# Shaping a minibinder against the ribosomal silencing factor RsfS

Our target was RsfS, the ribosomal silencing factor, from the Bacteroidota/Chlorobiota group of bacteria. The site spread across strands, loops and helical segments, mixing aromatic and aliphatic side chains with polar and charged ones.

Here is the target sequence: MIAVISEALLDKKAEQIRLLDVRKITTLTDYFIVCHGTSDTQVKAIADNVAYEVKQAFGEYVWKKEGHNTNRWIVLDYVNIVVHVFLHDLREFYGIEKMWQDAEITEIKD

We began with a 70-residue minibinder that met this surface with its second and third helices and the loop between them.

Here is the starting sequence: GLEEIRKLSERAKFELAERFLRILLEARKEHGVFSEETIRKYIRIFSEYYDVNVEELERRVKRLMKEVEQ

The predicted pose of the binder on its target:
Amino acid sequence: MIAVISEALLDKKAEQIRLLDVRKITTLTDYFIVCHGTSDTQVKAIADNVAYEVKQAFGEYVWKKEGHNTNRWIVLDYVNIVVHVFLHDLREFYGIEKMWQDAEITEIKD
Amino acid sequence: GLEEIRKLSERAKFELAERFLRILLEARKEHGVFSEETIRKYIRIFSEYYDVNVEELERRVKRLMKEVEQ
């Protein structure tokens, strides 16, 4: 599933895609994927493409989707993988990646 | 890392967990992310991460929710 999500993010030009492995930290999920877009339109397009490609590849719907009212910060929860798609300034302001400093972090690049 | 967290006092562990949970509660208020169900999930995650009692952390978060709503 990570590979499909990663390609979907890259296809819509999501920036600074980071995979955070939190399996040593908690039992409640395995990975966070964090990225950003430069506009609310791009944030929506990124999140929609992830949902589309995951459905096409695995037949799975997102378990919980949040933030799609404004498209400034969208969360796609697939239970063992949680995808965060930010507007760039919100990513910098809230700095949620700092919560997971003990996570093993991989940058996803083309 | 995790070893450093385990060496912290119980007070310091709660303070770290509350610091991050306050950030999530503020984001919830401002941006409409993190339903109550999602906040409860993060309470459990941080209770595991900081090795603190989950019921006590829940009580502390209820107080934080009231503070943030002001």
């Amino acid at each position: 599933m990570i590979a499909v999500i990663s390609e979907a993010l890259l296809d819509k030009k999501a920036e600074q895609i980071r995979l955070l492995d939190v399996r040593k930290i908690t039992t409640l999920t395995d990975y966070f994927i964090v990225c950003h877009g430069t506009s609310d339109t791009q944030v929506k397009a990124i999140a929609d493409n992830v949902a589309y490609e995951v459905k096409q590849a695995f037949g799975e719907y997102v378990w919980k989707k949040e933030g799609h009212n404004t498209n400034r910060w969208i969360v796609l929860d697939y239970v063992n993988i949680v995808v965060h798609v930010f507007l760039h300034d919100l990513r910098e302001f809230y700095g949620i990646e700092k919560m997971w400093q003990d996570a093993e972090i991989t940058e996803i690049k083309d | 890392g995790l070893e450093e967290i385990r060496k912290l006092s119980e007070r310091a562990k709660f303070e770290l967990a509350e610091r991050f949970l306050r950030i999530l509660l503020e984001a919830r208020k401002e941006h409409g992310v993190f339903s109550e169900e999602t906040i409860r999930k993060y309470i459990r995650i941080f209770s595991e991460y900081y090795d603190v009692n989950v019921e006590e952390l829940e009580r502390r978060v209820k107080r934080l929710m009231k503070e943030v709503e002001q």

The structures and binding outcomes were all predicted from models of the interface, never measured. A script chose the mutations, and each mutant was built on, and compared with, the best design so far, which I'll call the parent.

## The loop and the second helix

Let's start in the binder's loop. Given Phe34→Thr, the mutant was expected to fall short of the parent in binding. The phenylalanine had rested against the target's Trp73 and His84. Threonine kept the backbone hydrogen bond to target Glu66 but reached neither ring, so it was probably too small to replace that aromatic packing. The parent stayed.

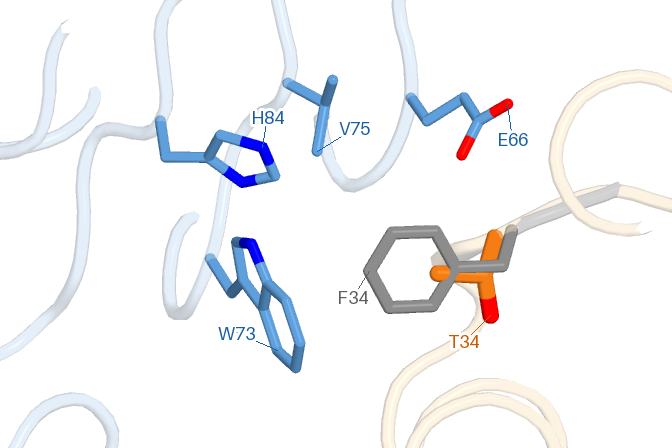
Phe34→Thr beside target Glu66, Trp73, Val75 and His84, with the old side chain in gray, the new one in orange and target residues in blue. Only one of the repeated predictions is pictured each time, with dashes for its possible hydrogen bonds; the description keeps to bonds found in a majority of the models.

Glu30→Phe, in the second helix, made the binder a poorer partner for the target, by prediction. Glutamate had only grazed target Tyr94, and phenylalanine did no more, although binder Ile23 gained contact with that tyrosine. The contacts didn't explain the loss, and the mutation was dropped.

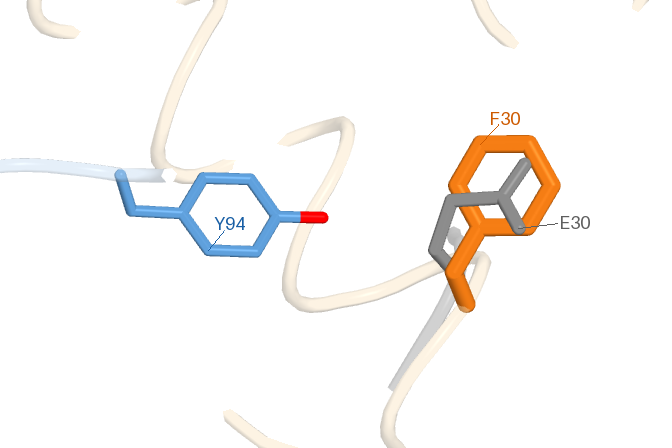
Glu30→Phe near target Tyr94.

Back in the loop, Val33→Ile improved the predicted affinity. Valine had touched target Trp73, while isoleucine, one carbon larger, also reached Glu66, Gly67 and Val75. Binder Phe34 and Glu37 gave up some packing, against target His84 and Lys64 respectively, but the fuller fit at position 33 apparently outweighed that. This mutant became the parent.

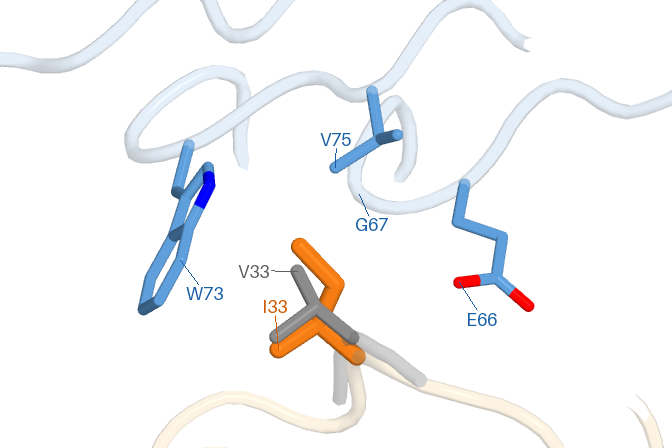
Val33→Ile with target Glu66, Gly67, Trp73 and Val75.

What Phe20→Val/Glu26→Asp/His31→Glu did, basically, was boost modelled binding. All three positions lay in the second helix. Glu31 preserved the histidine's contacts with target Leu90 and Tyr94, including the hydrogen bond to the tyrosine, and added a salt bridge to target Arg72. Val20 kept target Met99 but let go of Lys98, and position 26 still just brushed Tyr94.

An acid facing an arginine offered a plausible explanation, but no mutant isolated it. All three mutations were carried forward.

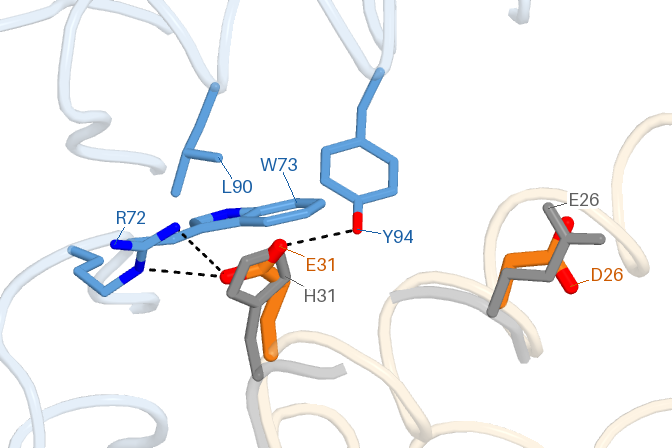
His31→Glu and Glu26→Asp with target Arg72, Trp73, Leu90 and Tyr94.

## The third helix and its neighbours

Predicted binding after Ile33→Tyr/Lys41→His/Tyr49→His deteriorated sharply. In the parent, Ile33 had fitted against target Trp73. Along the third helix, Lys41 had formed a salt bridge with target Asp77, and Tyr49 had lain against target Ile25, Trp100 and Asp102. The mutant couldn't be placed reliably on the target, so I can't describe its contacts or divide the blame. It was set aside.

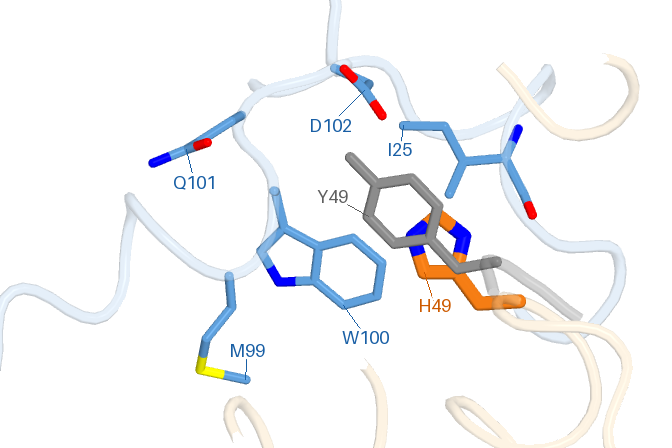
Tyr49→His with target Ile25, Met99, Trp100, Gln101 and Asp102.

Given Tyr49→Lys alone, the binder was expected to hold the target less well than the parent did. Lysine still touched target Ile25, and it made a salt bridge to Asp102 and a hydrogen bond to the backbone of Met99. But it lost the tyrosine's packing against Trp100 and Asp102, and its hydrogen bond to the Asp102 backbone. My inference is that a ring with a hydroxyl suited this spot better than a complementary charge did. Tyrosine stayed.

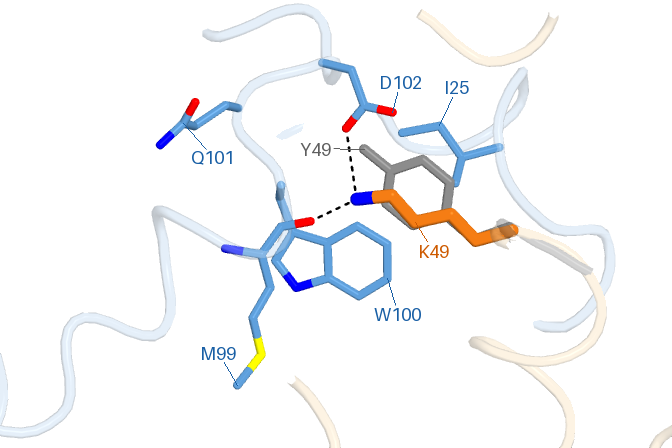
Tyr49→Lys with target Ile25, Met99, Trp100, Gln101 and Asp102.

Tyr42→Leu, also in the third helix, greatly weakened the computed affinity. Tyrosine had leaned on target Phe32, whereas leucine found no lasting partner. Other contacts slipped too, including binder Tyr49 with target Trp100 and binder Glu31 with target Leu90. Being hydrophobic was evidently not enough, and the reach and flat face of the ring probably mattered. We kept the parent.

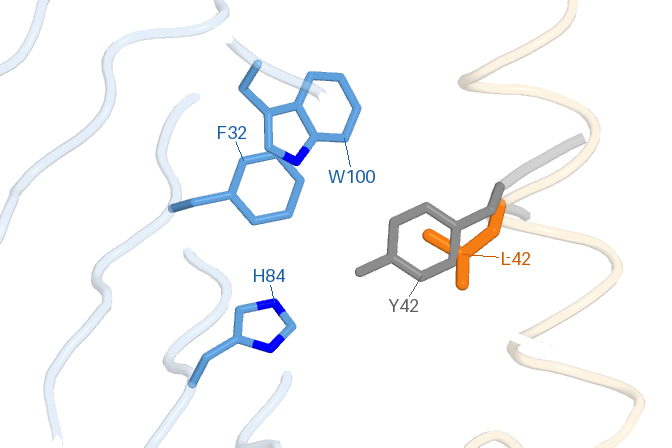
Tyr42→Leu with target Phe32, His84 and Trp100.

What Leu2→Val/Ile5→Met/Lys41→Glu did was cut predicted binding severely. In the first helix, Leu2 had touched target Lys24 and Asp102, and Ile5 had skimmed Asp102, but neither replacement held a contact. Glu41 lost the salt bridge to target Asp77 and lay against Leu28 instead, while binder Tyr42 came away from target Phe32.

Putting an acid near Asp77 was plausibly repulsive, though the first-helix mutations may have shared the cost. None was kept.

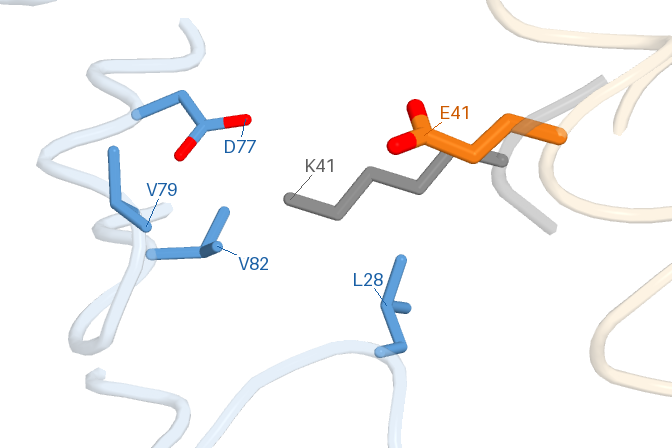
Lys41→Glu with target Leu28, Asp77, Val79 and Val82.

Modelled binding after Glu48→Ser, in the third helix, fell steeply. Glutamate had reached a target loop, hydrogen bonding to the side chains of Thr26 and Thr27 and to the backbone of Thr27. A carboxylate is a natural acceptor for such a cluster of hydroxyl and amide donors. Serine, presumably too short, merely grazed target Ile25, and the binder's neighbouring Tyr49 lost contact with target Trp100. The parent stood.

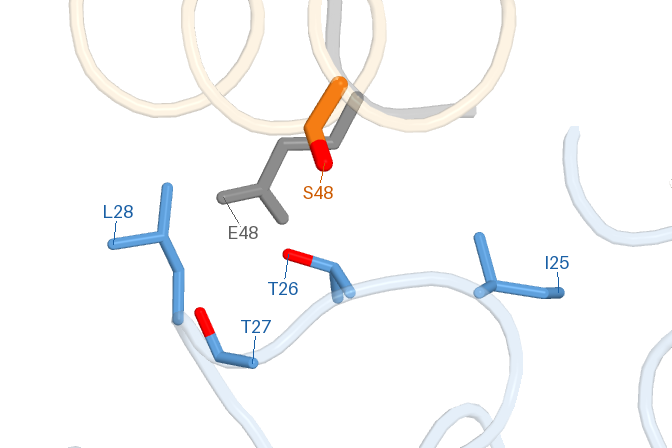
Glu48→Ser with target Ile25, Thr26, Thr27 and Leu28.

## Around the target's Met99 and its threonine loop

Now let's return to the second helix. Given Val20→Asn, the mutant was expected to surpass the parent in binding. Both side chains touched target Met99, no new hydrogen bond appeared, and binder Glu48 even lost some packing against target Thr27. The contacts therefore left this gain unexplained. Asn20 went into the new parent.

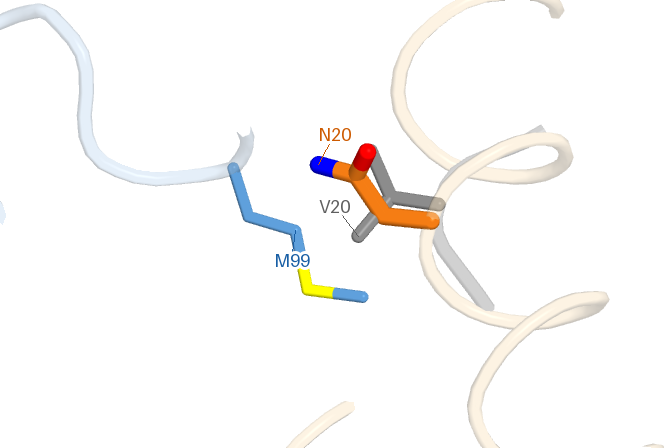
Val20→Asn beside target Met99.

Ala27→Met/Glu30→Trp/Ile45→Thr made the design bind far worse, according to the prediction. In the second helix, little Ala27 had sat against target Trp73 and Tyr94, with Glu30 at the fringe. In the third, Ile45 had covered target Thr26, Leu28 and Trp100. No trustworthy arrangement emerged for the mutant. Crowding at position 27 and lost hydrophobic surface at 45 were both possible causes, but neither was tested alone. All three mutations were discarded.

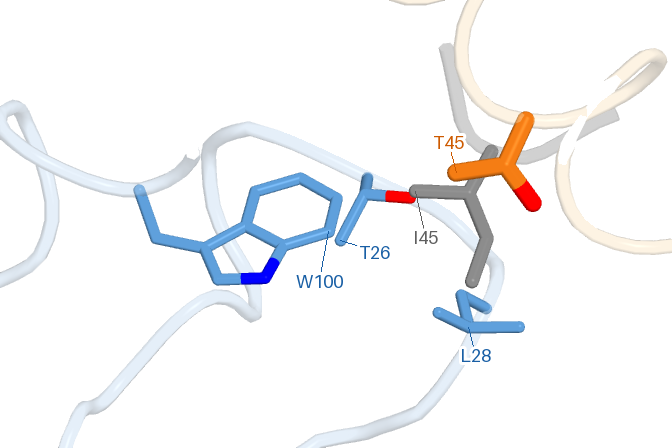
Ile45→Thr with target Thr26, Leu28 and Trp100.

Next, Ile23→Thr/Asp26→Glu/Glu48→Asp weakened predicted affinity by a wide margin. The second-helix positions kept their partners, with Thr23 on target Met99 and Glu26 just brushing Tyr94. Asp48 still hydrogen bonded to target Thr26 but no longer to Thr27. Aspartate carries the same charge as glutamate on a shorter arm, so this suggested that reach mattered, although the other mutations could have contributed. The parent was unchanged.

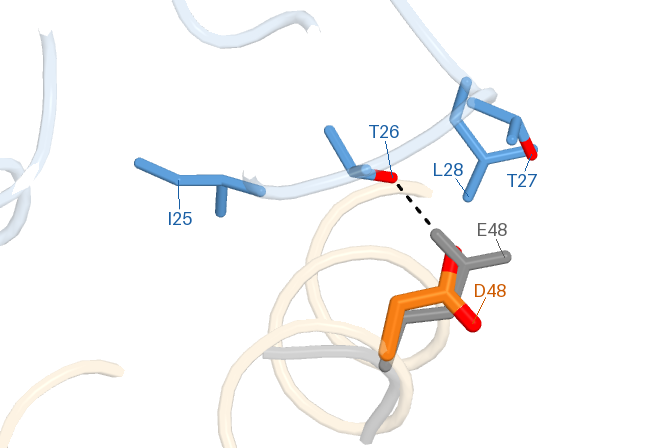
Glu48→Asp with target Ile25, Thr26, Thr27 and Leu28.

What Glu48→Ala did, on its own, was greatly reduce computed binding. A methyl group can't accept hydrogen bonds, and those to target Thr26 and Thr27 vanished. As with serine, binder Tyr49 also parted from target Trp100, which suggested that the glutamate helped seat this stretch of helix. Glutamate stayed.

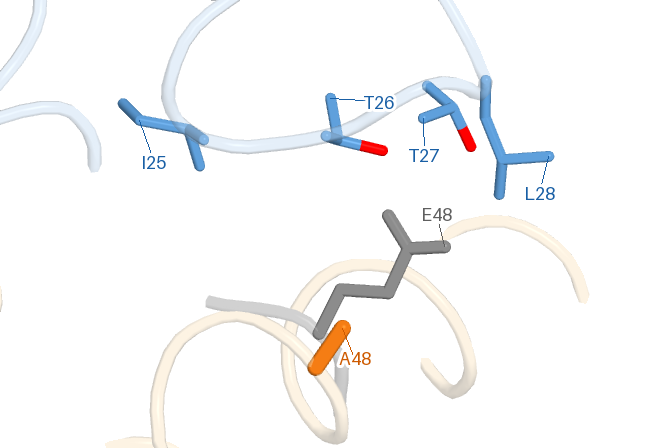
Glu48→Ala with target Ile25, Thr26, Thr27 and Leu28.

## Charged side chains along the helices

Predicted binding after Arg44→Thr, in the third helix, remained comparable. Arginine had rested against target Leu28 without forming a salt bridge to the target, and threonine touched the same leucine. Binder Glu48 also regained its packing against target Thr27. The positive charge seemed dispensable here, but with no clear gain, the parent stayed.

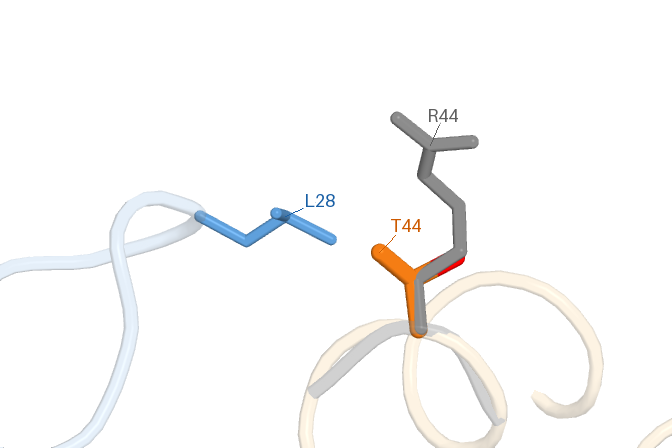
Arg44→Thr beside target Leu28.

Given Glu37→Gln, near the start of that helix, the mutant was expected to roughly equal the parent in binding. A salt bridge to target Lys64 became a hydrogen bond to the same residue. The neutral amide, with the same reach, apparently served about as well as the acid. This mutation wasn't carried forward either.

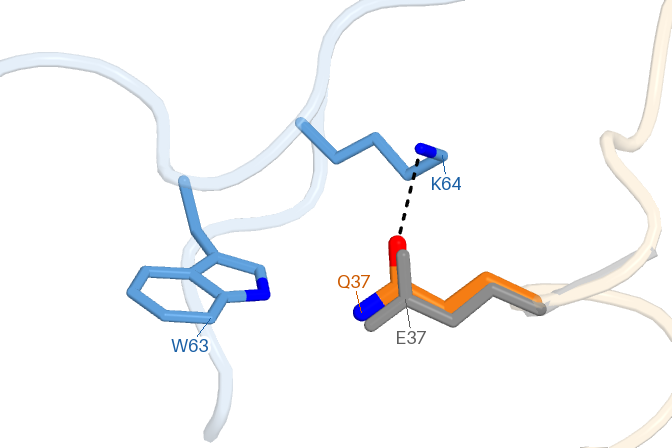
Glu37→Gln with target Trp63 and Lys64.

Leu2→Arg/Asn20→Gln/Glu48→Asp, with a mutation in each helix, made for a much weaker binder in the model. Arg2 traded the leucine's contacts with target Lys24 and Asp102 for a hydrogen bond to the Ile25 backbone, and Gln20 stayed on target Met99. Asp48 only skimmed target Ile25 and Thr26, without the glutamate's hydrogen bonds, while binder Arg44 and Tyr49 lost target Leu28 and Trp100, respectively.

The shorter acid was again a suspect, and again it hadn't come alone. We kept the parent.

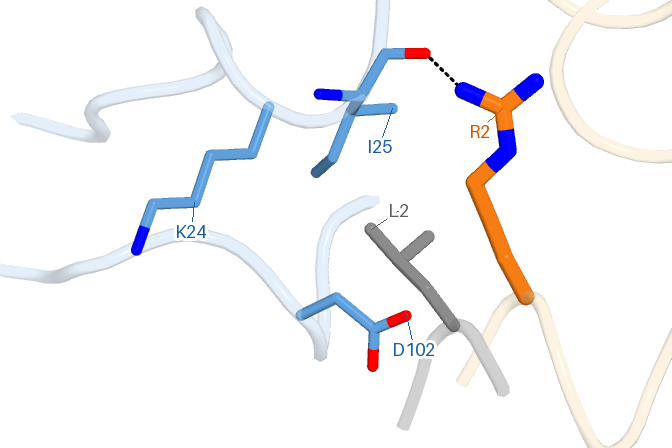
Leu2→Arg with target Lys24, Ile25 and Asp102.

## Around the target's Glu66

Computed binding after Ile33→Thr/Thr38→Arg/Tyr49→Lys deteriorated badly. In the parent, the loop's Ile33 had lain against target Glu66, Gly67 and Trp73, and Thr38, in the third helix, had hydrogen bonded to Glu66. The mutant's position on the target was too uncertain to read new contacts. Lys49 had already been unfavourable alone, but I can't say what share of this loss it caused. The mutant was dropped.

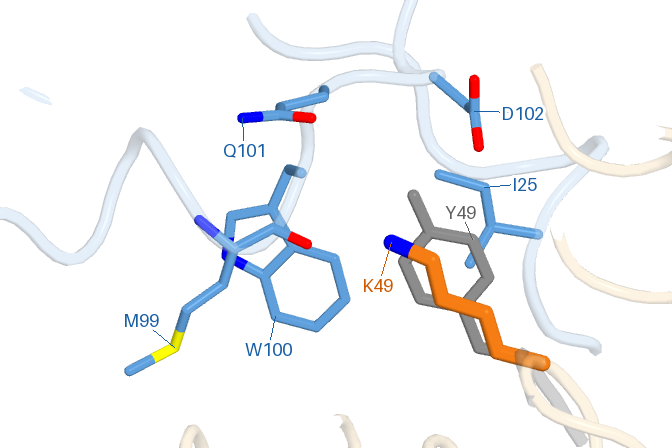
Tyr49→Lys, with the mutant laid onto the parent's pose, near target Ile25, Met99, Trp100, Gln101 and Asp102.

Given Ile33→Asn/Thr38→Asn/Lys41→Val, the mutant was expected to fall far short of the parent in binding. Here too, no dependable placement emerged. The mutations made a hydrophobic loop residue polar, altered a hydrogen-bonding partner of target Glu66, and removed the charge that had paired with target Asp77. Any of these might have hurt, and the parent remained.

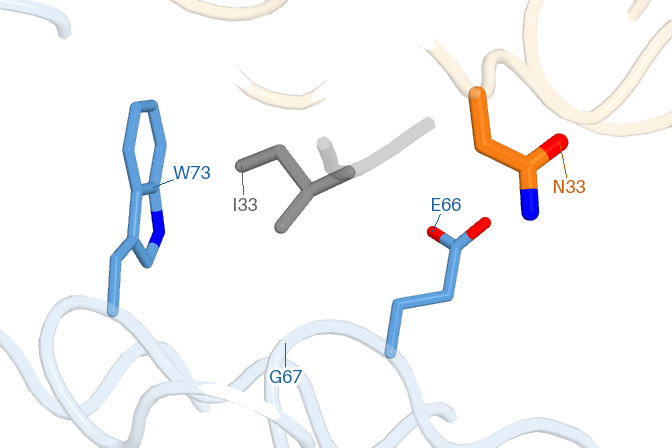
Ile33→Asn, with the mutant laid onto the parent's pose, near target Glu66, Gly67 and Trp73.

## The interface as a whole

The best design overall carried Phe20→Asn/Glu26→Asp/His31→Glu/Val33→Ile, with position 20 reached by way of valine. It was predicted to bind far better than the starting design, and its interface was modelled with confidence.

Here is its sequence: GLEEIRKLSERAKFELAERNLRILLDARKEEGIFSEETIRKYIRIFSEYYDVNVEELERRVKRLMKEVEQ

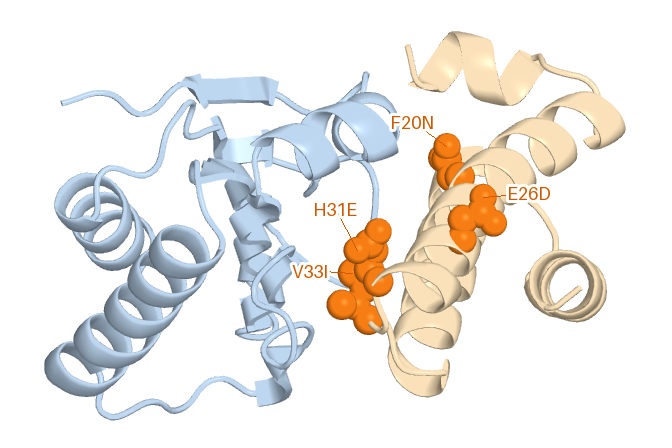
The whole final complex, with the target in pale blue, the binder in pale orange and the side chains that differ from the start as orange spheres.

So what did this target want from a binder? In the third helix, the predictions favored glutamate at 48, long enough to hydrogen bond to target Thr26 and Thr27. They favored tyrosine at 42, against target Phe32 and Trp100, and tyrosine at 49, combining ring packing with hydrogen bonds to target Asp102. In the loop, they favored isoleucine at 33 and phenylalanine at 34, both against target Trp73. At 20, beside target Met99, they preferred asparagine to valine, for no evident reason.

More tentatively, since these positions changed only in combinations, they favored an acid at 31 facing target Arg72, lysine at 41 facing Asp77, threonine at 38 for Glu66, a small residue at 27 and a hydrophobic one at 45. They tolerated glutamine at 37 and threonine at 44, but not phenylalanine at 30. Above all, the predictions argued against shortening the binder's Glu48 or giving up its aromatic rings at 34, 42 and 49.